# Shaping an antibody interface against an acyl carrier protein

The target was an acyl carrier protein from the Bacteroidota/Chlorobiota group. The site combined a largely hydrophobic helical patch with a neighbouring acidic loop.

Target sequence: MSTIINRDSLLELLSTRLQLLEIEKGDVDTEQSLFEQGILDSLSFLEFAVEIEGKYDIELDFSELEPTEFNSIEKLSKIIENAN

Starting antibody Fv, numbered sequentially along each chain: VH: DVQLQESGPSLVKPSQTLSLTCSVTGDSKRIKMLSWIRKFPGNRLEYMGYVRNDGSTYYNPSLKSRISITRDTSKNQYYLDLNSVTTEDTATYYCANGIGVYWGQGTLVTVSA VL: DIVLTQSPATLSVTPGNSVSLSCRASQSVIPFLHWYQQKSHESPRLLIKFASVRESGIPSRFSGSGSGTDFTLSINSVETEDFGMYFCQQSLEKPRTFGGGTKLEIK

Predicted starting complex, target first:
Amino acid sequence: MSTIINRDSLLELLSTRLQLLEIEKGDVDTEQSLFEQGILDSLSFLEFAVEIEGKYDIELDFSELEPTEFNSIEKLSKIIENAN
Amino acid sequence: DVQLQESGPSLVKPSQTLSLTCSVTGDSKRIKMLSWIRKFPGNRLEYMGYVRNDGSTYYNPSLKSRISITRDTSKNQYYLDLNSVTTEDTATYYCANGIGVYWGQGTLVTVSA
Amino acid sequence: DIVLTQSPATLSVTPGNSVSLSCRASQSVIPFLHWYQQKSHESPRLLIKFASVRESGIPSRFSGSGSGTDFTLSINSVETEDFGMYFCQQSLEKPRTFGGGTKLEIK
Repeated sequence: MSTIINRDSLLELLSTRLQLLEIEKGDVDTEQSLFEQGILDSLSFLEFAVEIEGKYDIELDFSELEPTEFNSIEKLSKIIENAN
Repeated sequence: DVQLQESGPSLVKPSQTLSLTCSVTGDSKRIKMLSWIRKFPGNRLEYMGYVRNDGSTYYNPSLKSRISITRDTSKNQYYLDLNSVTTEDTATYYCANGIGVYWGQGTLVTVSA
Repeated sequence: DIVLTQSPATLSVTPGNSVSLSCRASQSVIPFLHWYQQKSHESPRLLIKFASVRESGIPSRFSGSGSGTDFTLSINSVETEDFGMYFCQQSLEKPRTFGGGTKLEIK
């Protein structure tokens, strides 16, 4: 699955959260930290991780990564692409 | 499962190099980041640094000029070298993966003349 | 460096009662805050990762919560096997840092 398709899919998974935060999907910086943008906190991060695992049928092992390796849409897209 | 085990000397003289080995057995492919952490007398923990599968390293700035963390993937072993030790380096040394899902048993190293 | 301040330093509890342990960070580390237990003569054991996710094999009486700079480890109905040291650790900023620990002891 291409990185572009994964970015769009991840943005779609966030759509309910973005609606609640009144953030437009197009205003999400795909390279900036989702935590610094105020899009995720600890609870929503856990929920998002579970959704990613379910959608892509993968295991995310964030225990072995630095935050800068998975804290953005772009970084998550690359993890998903490499797992498939 | 994965098992980690530290080995090395329990006594080192000041100014010498402390060298420890972390041996990995079991499903070693699960280890992508190997960290060294030490616990001083009085229960203070210090994160020393790590080496990753790609060979990249990170060292705590407090130790940067003295520390080296390396690996030998063919032996599933990781190494800690700490140069120019003083009595203040007396601690129990642990290896652990990532955020510490797996830990070695720890090895007490005493630095004493 | 991000400083993690754990309180209280010592917490005495009768088995069966519930307790909460505090970890306060000098700046936000969410969700990169982890909790460990260390019993005498043992290695640290990961209890809670990413502020609130219980590690596999950890009893459900352990839970974590928190936001921003204030984090809590809760132990419902403390058991005798729970006595020991508890540490928090942040992995957001380098160097990764630990709190000073809370000793949980029998009252």

The light chain covered target Phe35, Leu46 and Pro67, while the heavy chain met target Ser63, Glu64, Glu66 and Glu69. Each design was built on, and compared with, the incumbent, the best so far. All structures and binding outcomes here were computed, not measured.

## 1. Light P31L + S52M

Light Pro31 in CDR-L1 rested on target Phe35 and Ser42, and light Ser52 in CDR-L2 grazed Leu46. Predicted binding was improved, and this design became the incumbent. Leu31 kept the proline's contacts, both new residues packed against Leu46, and light Ile30 reached Phe35. Fuller hydrophobic coverage probably helped, though neither change was tested alone.

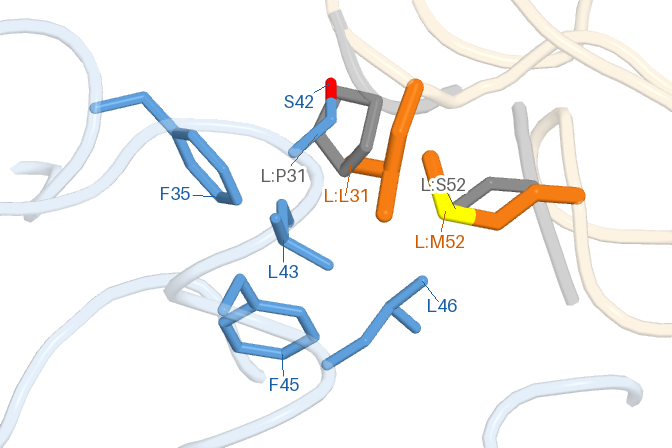
Light P31L + S52M near target Phe35, Ser42 and Leu46, with old side chains gray, new ones orange and target residues blue. Each close-up shows one of several predicted models, with close polar atoms joined by dashes; only those that persist from model to model count as bonds in the text.

## 2. Heavy Y50F + light I30L

Heavy Tyr50 in CDR-H2 packed against and hydrogen-bonded to target Glu66. Light Ile30 touched Phe35 and made a backbone hydrogen bond to Ser42. The pair came out behind in the prediction. Both packing contacts survived and the Ser42 bond passed to light Leu31, but Phe50 lacked the hydroxyl that had bonded Glu66, a plausible cost.

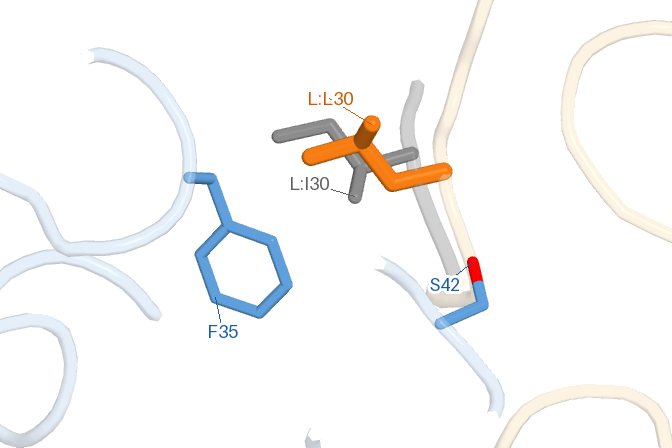
Light I30L beside target Phe35 and Ser42.

## 3. Heavy M33R + Y50K

Heavy Met33 in CDR-H1 lay against target Leu65 and Glu66, its backbone bonded to Glu64; heavy Tyr50 also held Glu66. Together, the changes were predicted to be severely damaging. No reliable binding arrangement emerged, suggesting that positive charge near an acidic loop could not replace a close fit.

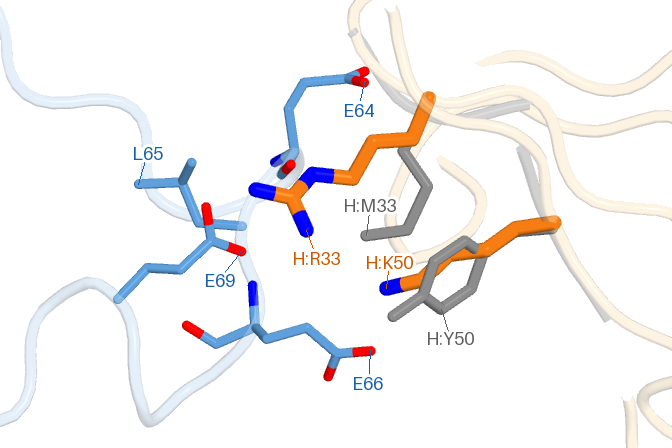
Heavy M33R + Y50K laid onto the earlier pose, near target Glu64, Leu65, Glu66 and Glu69.

## 4. Heavy G98F

Heavy Gly98 in CDR-H3 only brushed target Ser63 and Glu64. Phenylalanine was expected to reduce affinity. It packed against Glu64, Leu65 and Glu66, and light Phe50 gained contact with Ser63, but the backbone hydrogen bonds from heavy Met33 and Ile99 disappeared. The ring probably wedged the backbones apart.

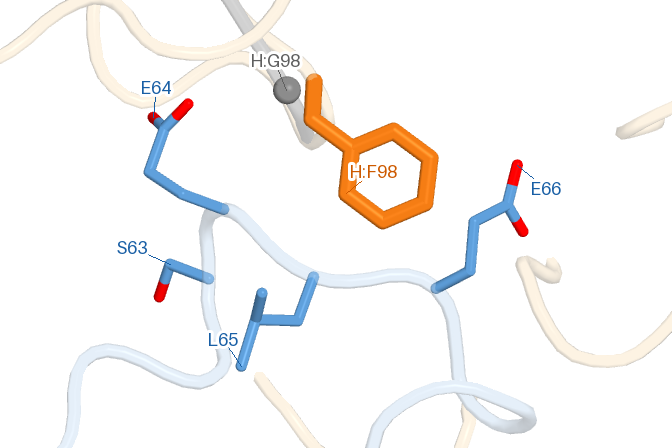
Heavy G98F against target Ser63 through Glu66.

## 5. Heavy M33R

Heavy Met33, which contacted target Glu64, Leu65 and Glu66, was now changed alone. Predicted binding was sharply reduced, and the model could not place the antibody with confidence. This change was therefore enough to account for design 3. Arginine's bulky, charged tip may have fitted poorly where methionine met Leu65.

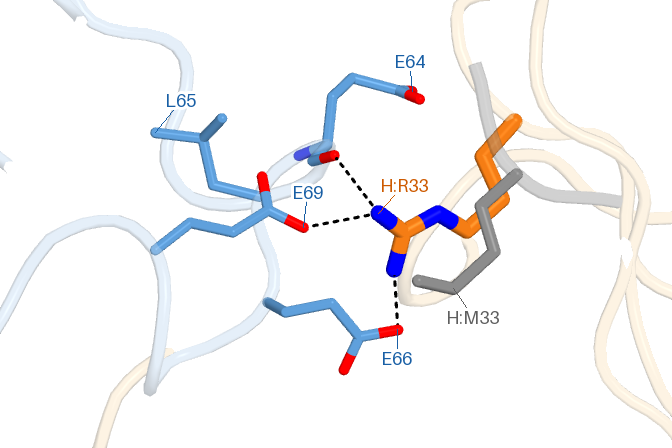
Heavy M33R near target Glu64, Leu65, Glu66 and Glu69.

## 6. Light K49R

Light Lys49, a framework residue, lightly touched target Ser63. Arginine was predicted to be deleterious. It skimmed Asp61 and Ser63 without forming a salt bridge, and these faint contacts did not explain the loss.

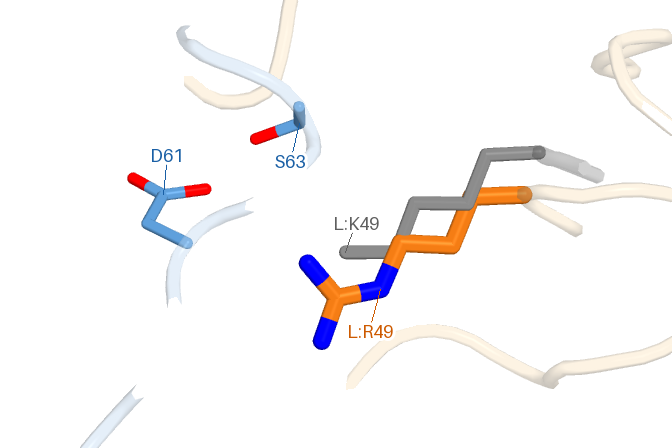
Light K49R beside target Asp61 and Ser63.

## 7. Light L92R

Light Leu92 in CDR-L3 packed against target Pro67. The change was predicted to be neutral, so the incumbent stayed. Arg92 exchanged that packing for a salt bridge with Glu36, apparently an even trade.

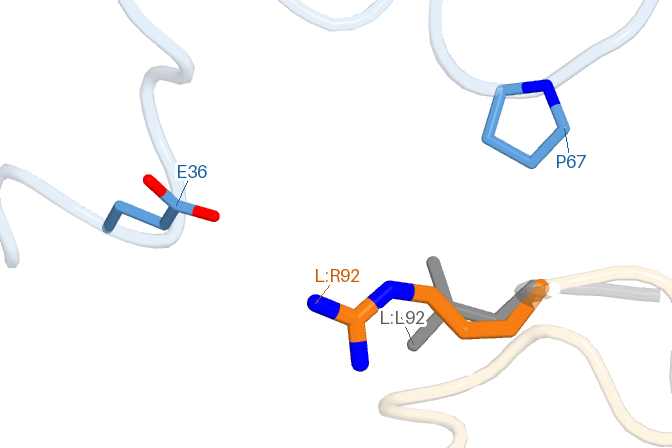
Light L92R with target Glu36 and Pro67.

## 8. Heavy I99T + light L31M

Heavy Ile99 in CDR-H3 packed on target Ser63 and shared a backbone-to-backbone hydrogen bond with it. Light Leu31 covered Phe35, Ser42 and Leu46. The design came out far behind in the prediction, without a dependable pose. Threonine's smaller, polar side chain or methionine's different shape could have been responsible.

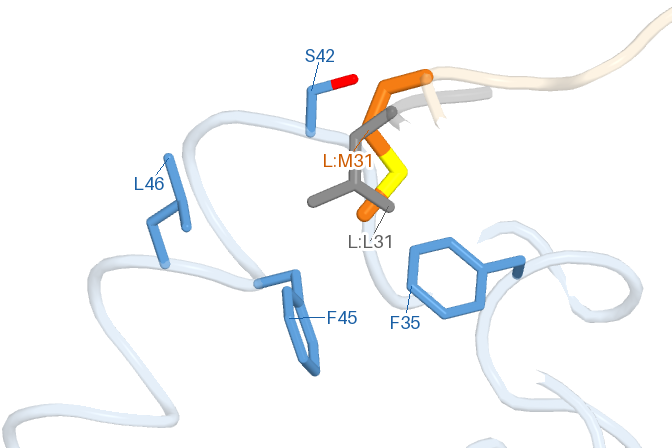
Light L31M near target Phe35, Ser42, Phe45 and Leu46.

## 9. Light L31H

Light Leu31 sat against target Phe35, Ser42 and Leu46. Histidine was expected to reduce affinity greatly, and no convincing complex was modelled. A flat, polar ring probably suited this oily patch poorly.

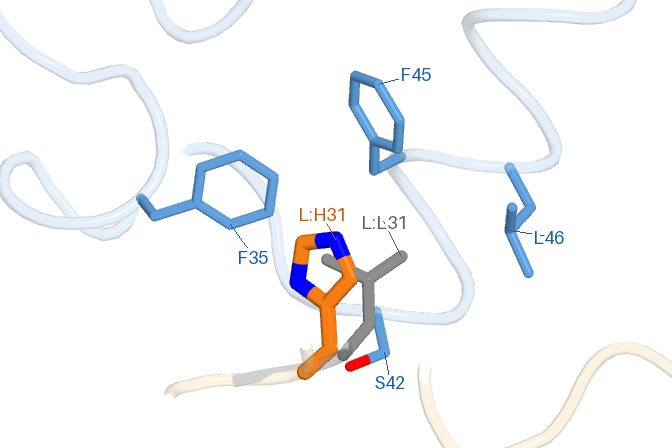
Light L31H facing target Phe35, Ser42, Phe45 and Leu46.

## 10. Heavy Y50H

Heavy Tyr50 supplied both packing and a hydrogen bond to target Glu66. With histidine, predicted binding was reduced and the pose became uncertain. Histidine can donate a hydrogen bond but is shorter, so this result and design 2 both suggested a need for tyrosine's far-reaching hydroxyl.

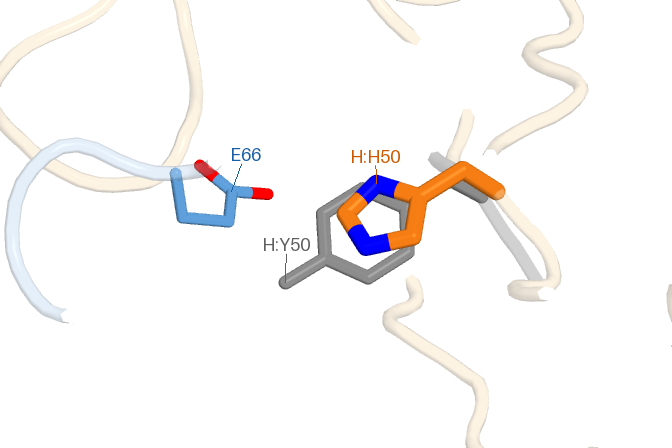
Heavy Y50H beside target Glu66.

## 11. Heavy I99L + light F32L

Heavy Ile99 held target Ser63, while light Phe32 in CDR-L1 nestled among Phe35, Pro67 and Phe70. The combination was predicted to be strongly deleterious and yielded no trustworthy pose. Removing a ring from that aromatic cluster was a possible cause, but this design could not separate the changes.

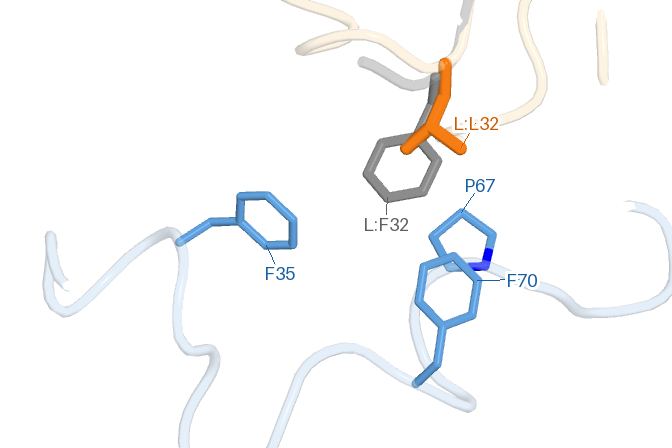
Light F32L among target Phe35, Pro67 and Phe70.

## 12. Heavy L34W

Heavy Leu34 in CDR-H1 had no lasting contact with the target. Tryptophan was predicted to be advantageous, giving a new incumbent. Trp34 made no lasting contact either, but heavy Arg30 gained a salt bridge with target Asp61. The effect was presumably indirect, perhaps through altered support of the loop.

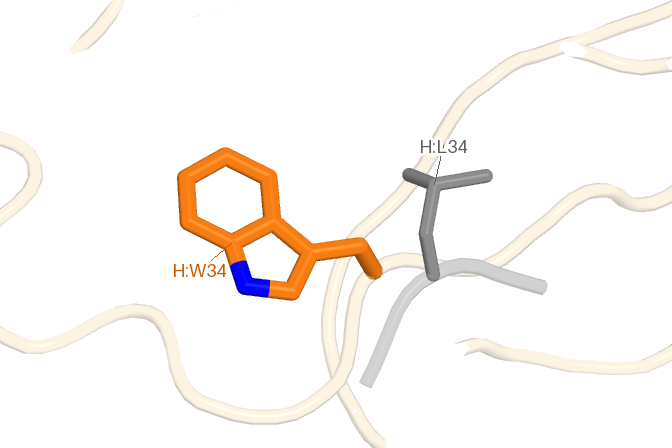
Heavy L34W, with no target residue near enough to draw.

## 13. Heavy Y50E + N97I

Heavy Tyr50 and heavy Asn97, in CDR-H3, hydrogen-bonded to and packed against target Glu66 and Glu64, respectively. Predicted binding was greatly reduced, leaving the complex poorly defined. Glutamate could have repelled Glu66, and isoleucine's side chain cannot form hydrogen bonds; either might have sufficed.

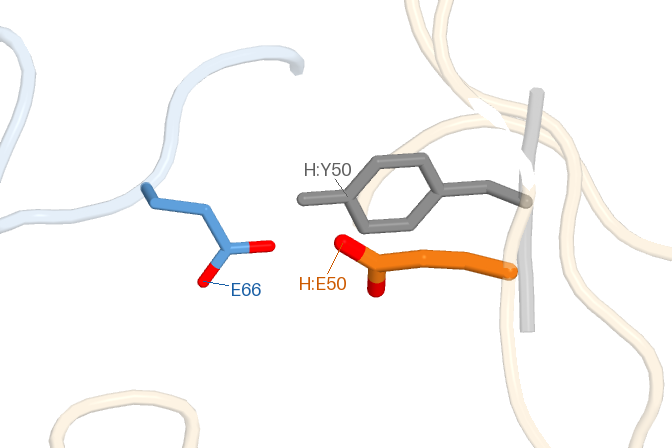
Heavy Y50E beside target Glu66.

## 14. Heavy I99L

Heavy Ile99, the partner of target Ser63, was changed by itself. Leucine was predicted to be tolerated, with no clear gain, and was not carried forward. It preserved the backbone bond and packing, although heavy Met33 lost its packing on Glu64. This pointed to light F32L as the likelier problem in design 11, albeit on a slightly different background.

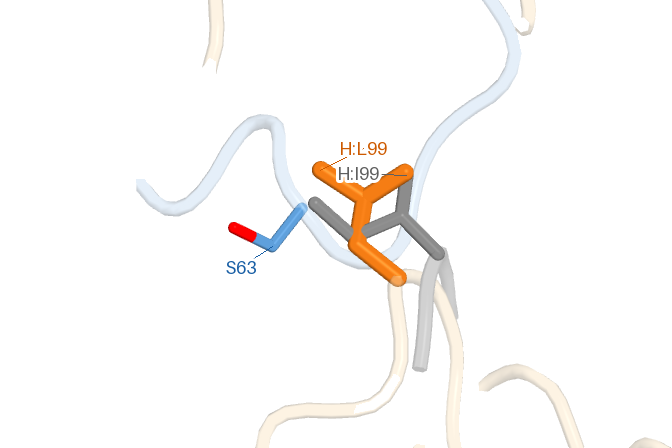
Heavy I99L against target Ser63.

## 15. Heavy R30K + R52K

Heavy Arg30 in CDR-H1 formed salt bridges with target Glu59 and Asp61, and heavy Arg52 in CDR-H2 paired with Glu69. The lysines were expected to enhance affinity, and this design became the incumbent. Lys52 retained the Glu69 bridge, whereas Lys30 merely brushed Glu64. The contacts did not explain the gain, but Arg30's bridges appeared dispensable.

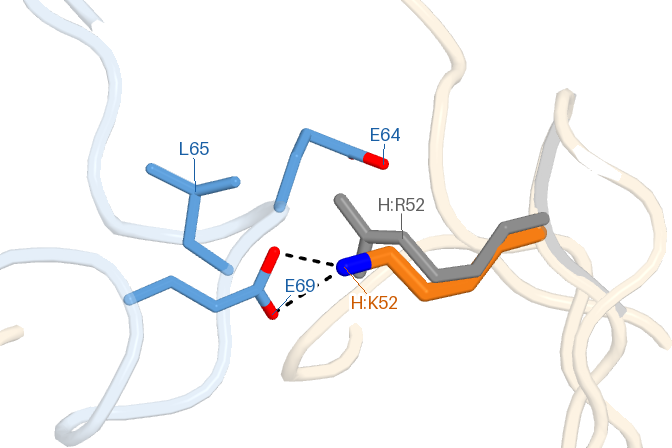
Heavy R52K near target Glu64, Leu65 and Glu69.

## 16. Heavy N97Y + light L31H

Heavy Asn97 was hydrogen-bonded to target Glu64, and light Leu31 packed on Phe35, Ser42 and Leu46. This design fell far behind in the prediction and had no credible pose. Light L31H alone had done likewise, so the effect of heavy N97Y remained unknown.

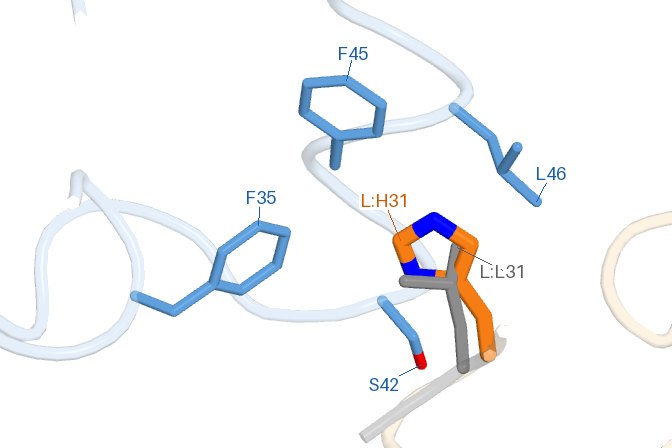
Light L31H near target Phe35, Ser42, Phe45 and Leu46.

## 17. Heavy I99H

Heavy Ile99 met target Ser63 through backbone bonding and packing. Histidine was predicted to be highly damaging, with no well-supported pose. Since leucine had been accepted, the position seemed to need an aliphatic side chain of about that size.

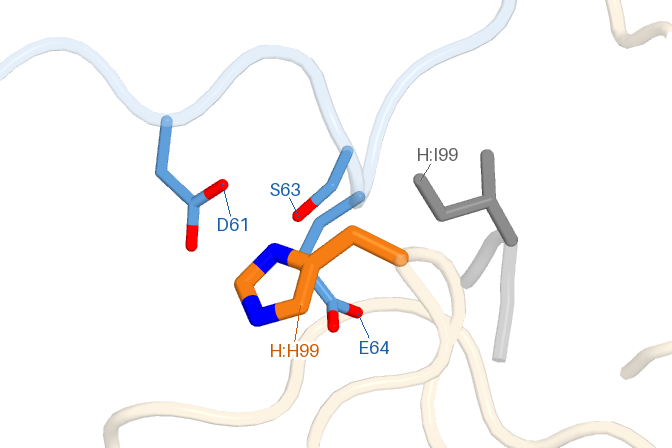
Heavy I99H laid onto the earlier pose, near target Asp61, Ser63 and Glu64.

## What the predictions favored

Design 15 was the best overall, carrying light P31L + S52M and heavy R30K + L34W + R52K. Its predicted binding was greatly improved over the start, with moderate confidence in the modelled interface.

Final sequence: VH: DVQLQESGPSLVKPSQTLSLTCSVTGDSKKIKMWSWIRKFPGNRLEYMGYVKNDGSTYYNPSLKSRISITRDTSKNQYYLDLNSVTTEDTATYYCANGIGVYWGQGTLVTVSA VL: DIVLTQSPATLSVTPGNSVSLSCRASQSVILFLHWYQQKSHESPRLLIKFAMVRESGIPSRFSGSGSGTDFTLSINSVETEDFGMYFCQQSLEKPRTFGGGTKLEIK

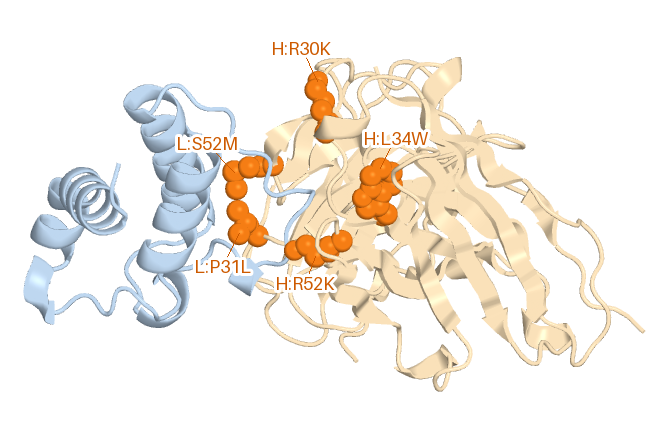
The final complex, with the target pale blue, the antibody pale orange and side chains that differ from the start as orange spheres.

On the helical patch, the predictions favored hydrophobic light-chain residues: Leu31 and Met52 together over target Leu46, and probably aromatic Phe32 among target Phe35, Pro67 and Phe70. Light position 92 accepted either leucine or arginine.

Along the acidic loop, they favored a precise heavy-chain fit: Met33 and tiny Gly98 beside target Glu64, Tyr50 bonded to Glu66, and isoleucine or leucine at position 99 against Ser63. Heavy Asn97 also bonded Glu64, though it was never changed alone. Heavy Lys52 and light Arg96 supplied positive charge for Glu69 and Glu66, while heavy Trp34 seemed to help indirectly.

The predictions argued against histidine at light 31 or heavy 99, arginine at heavy 33 or light 49, bulk at heavy 98, and replacing heavy Tyr50. Extra contacts or charge were no substitute for fitted packing and intact backbone hydrogen bonds.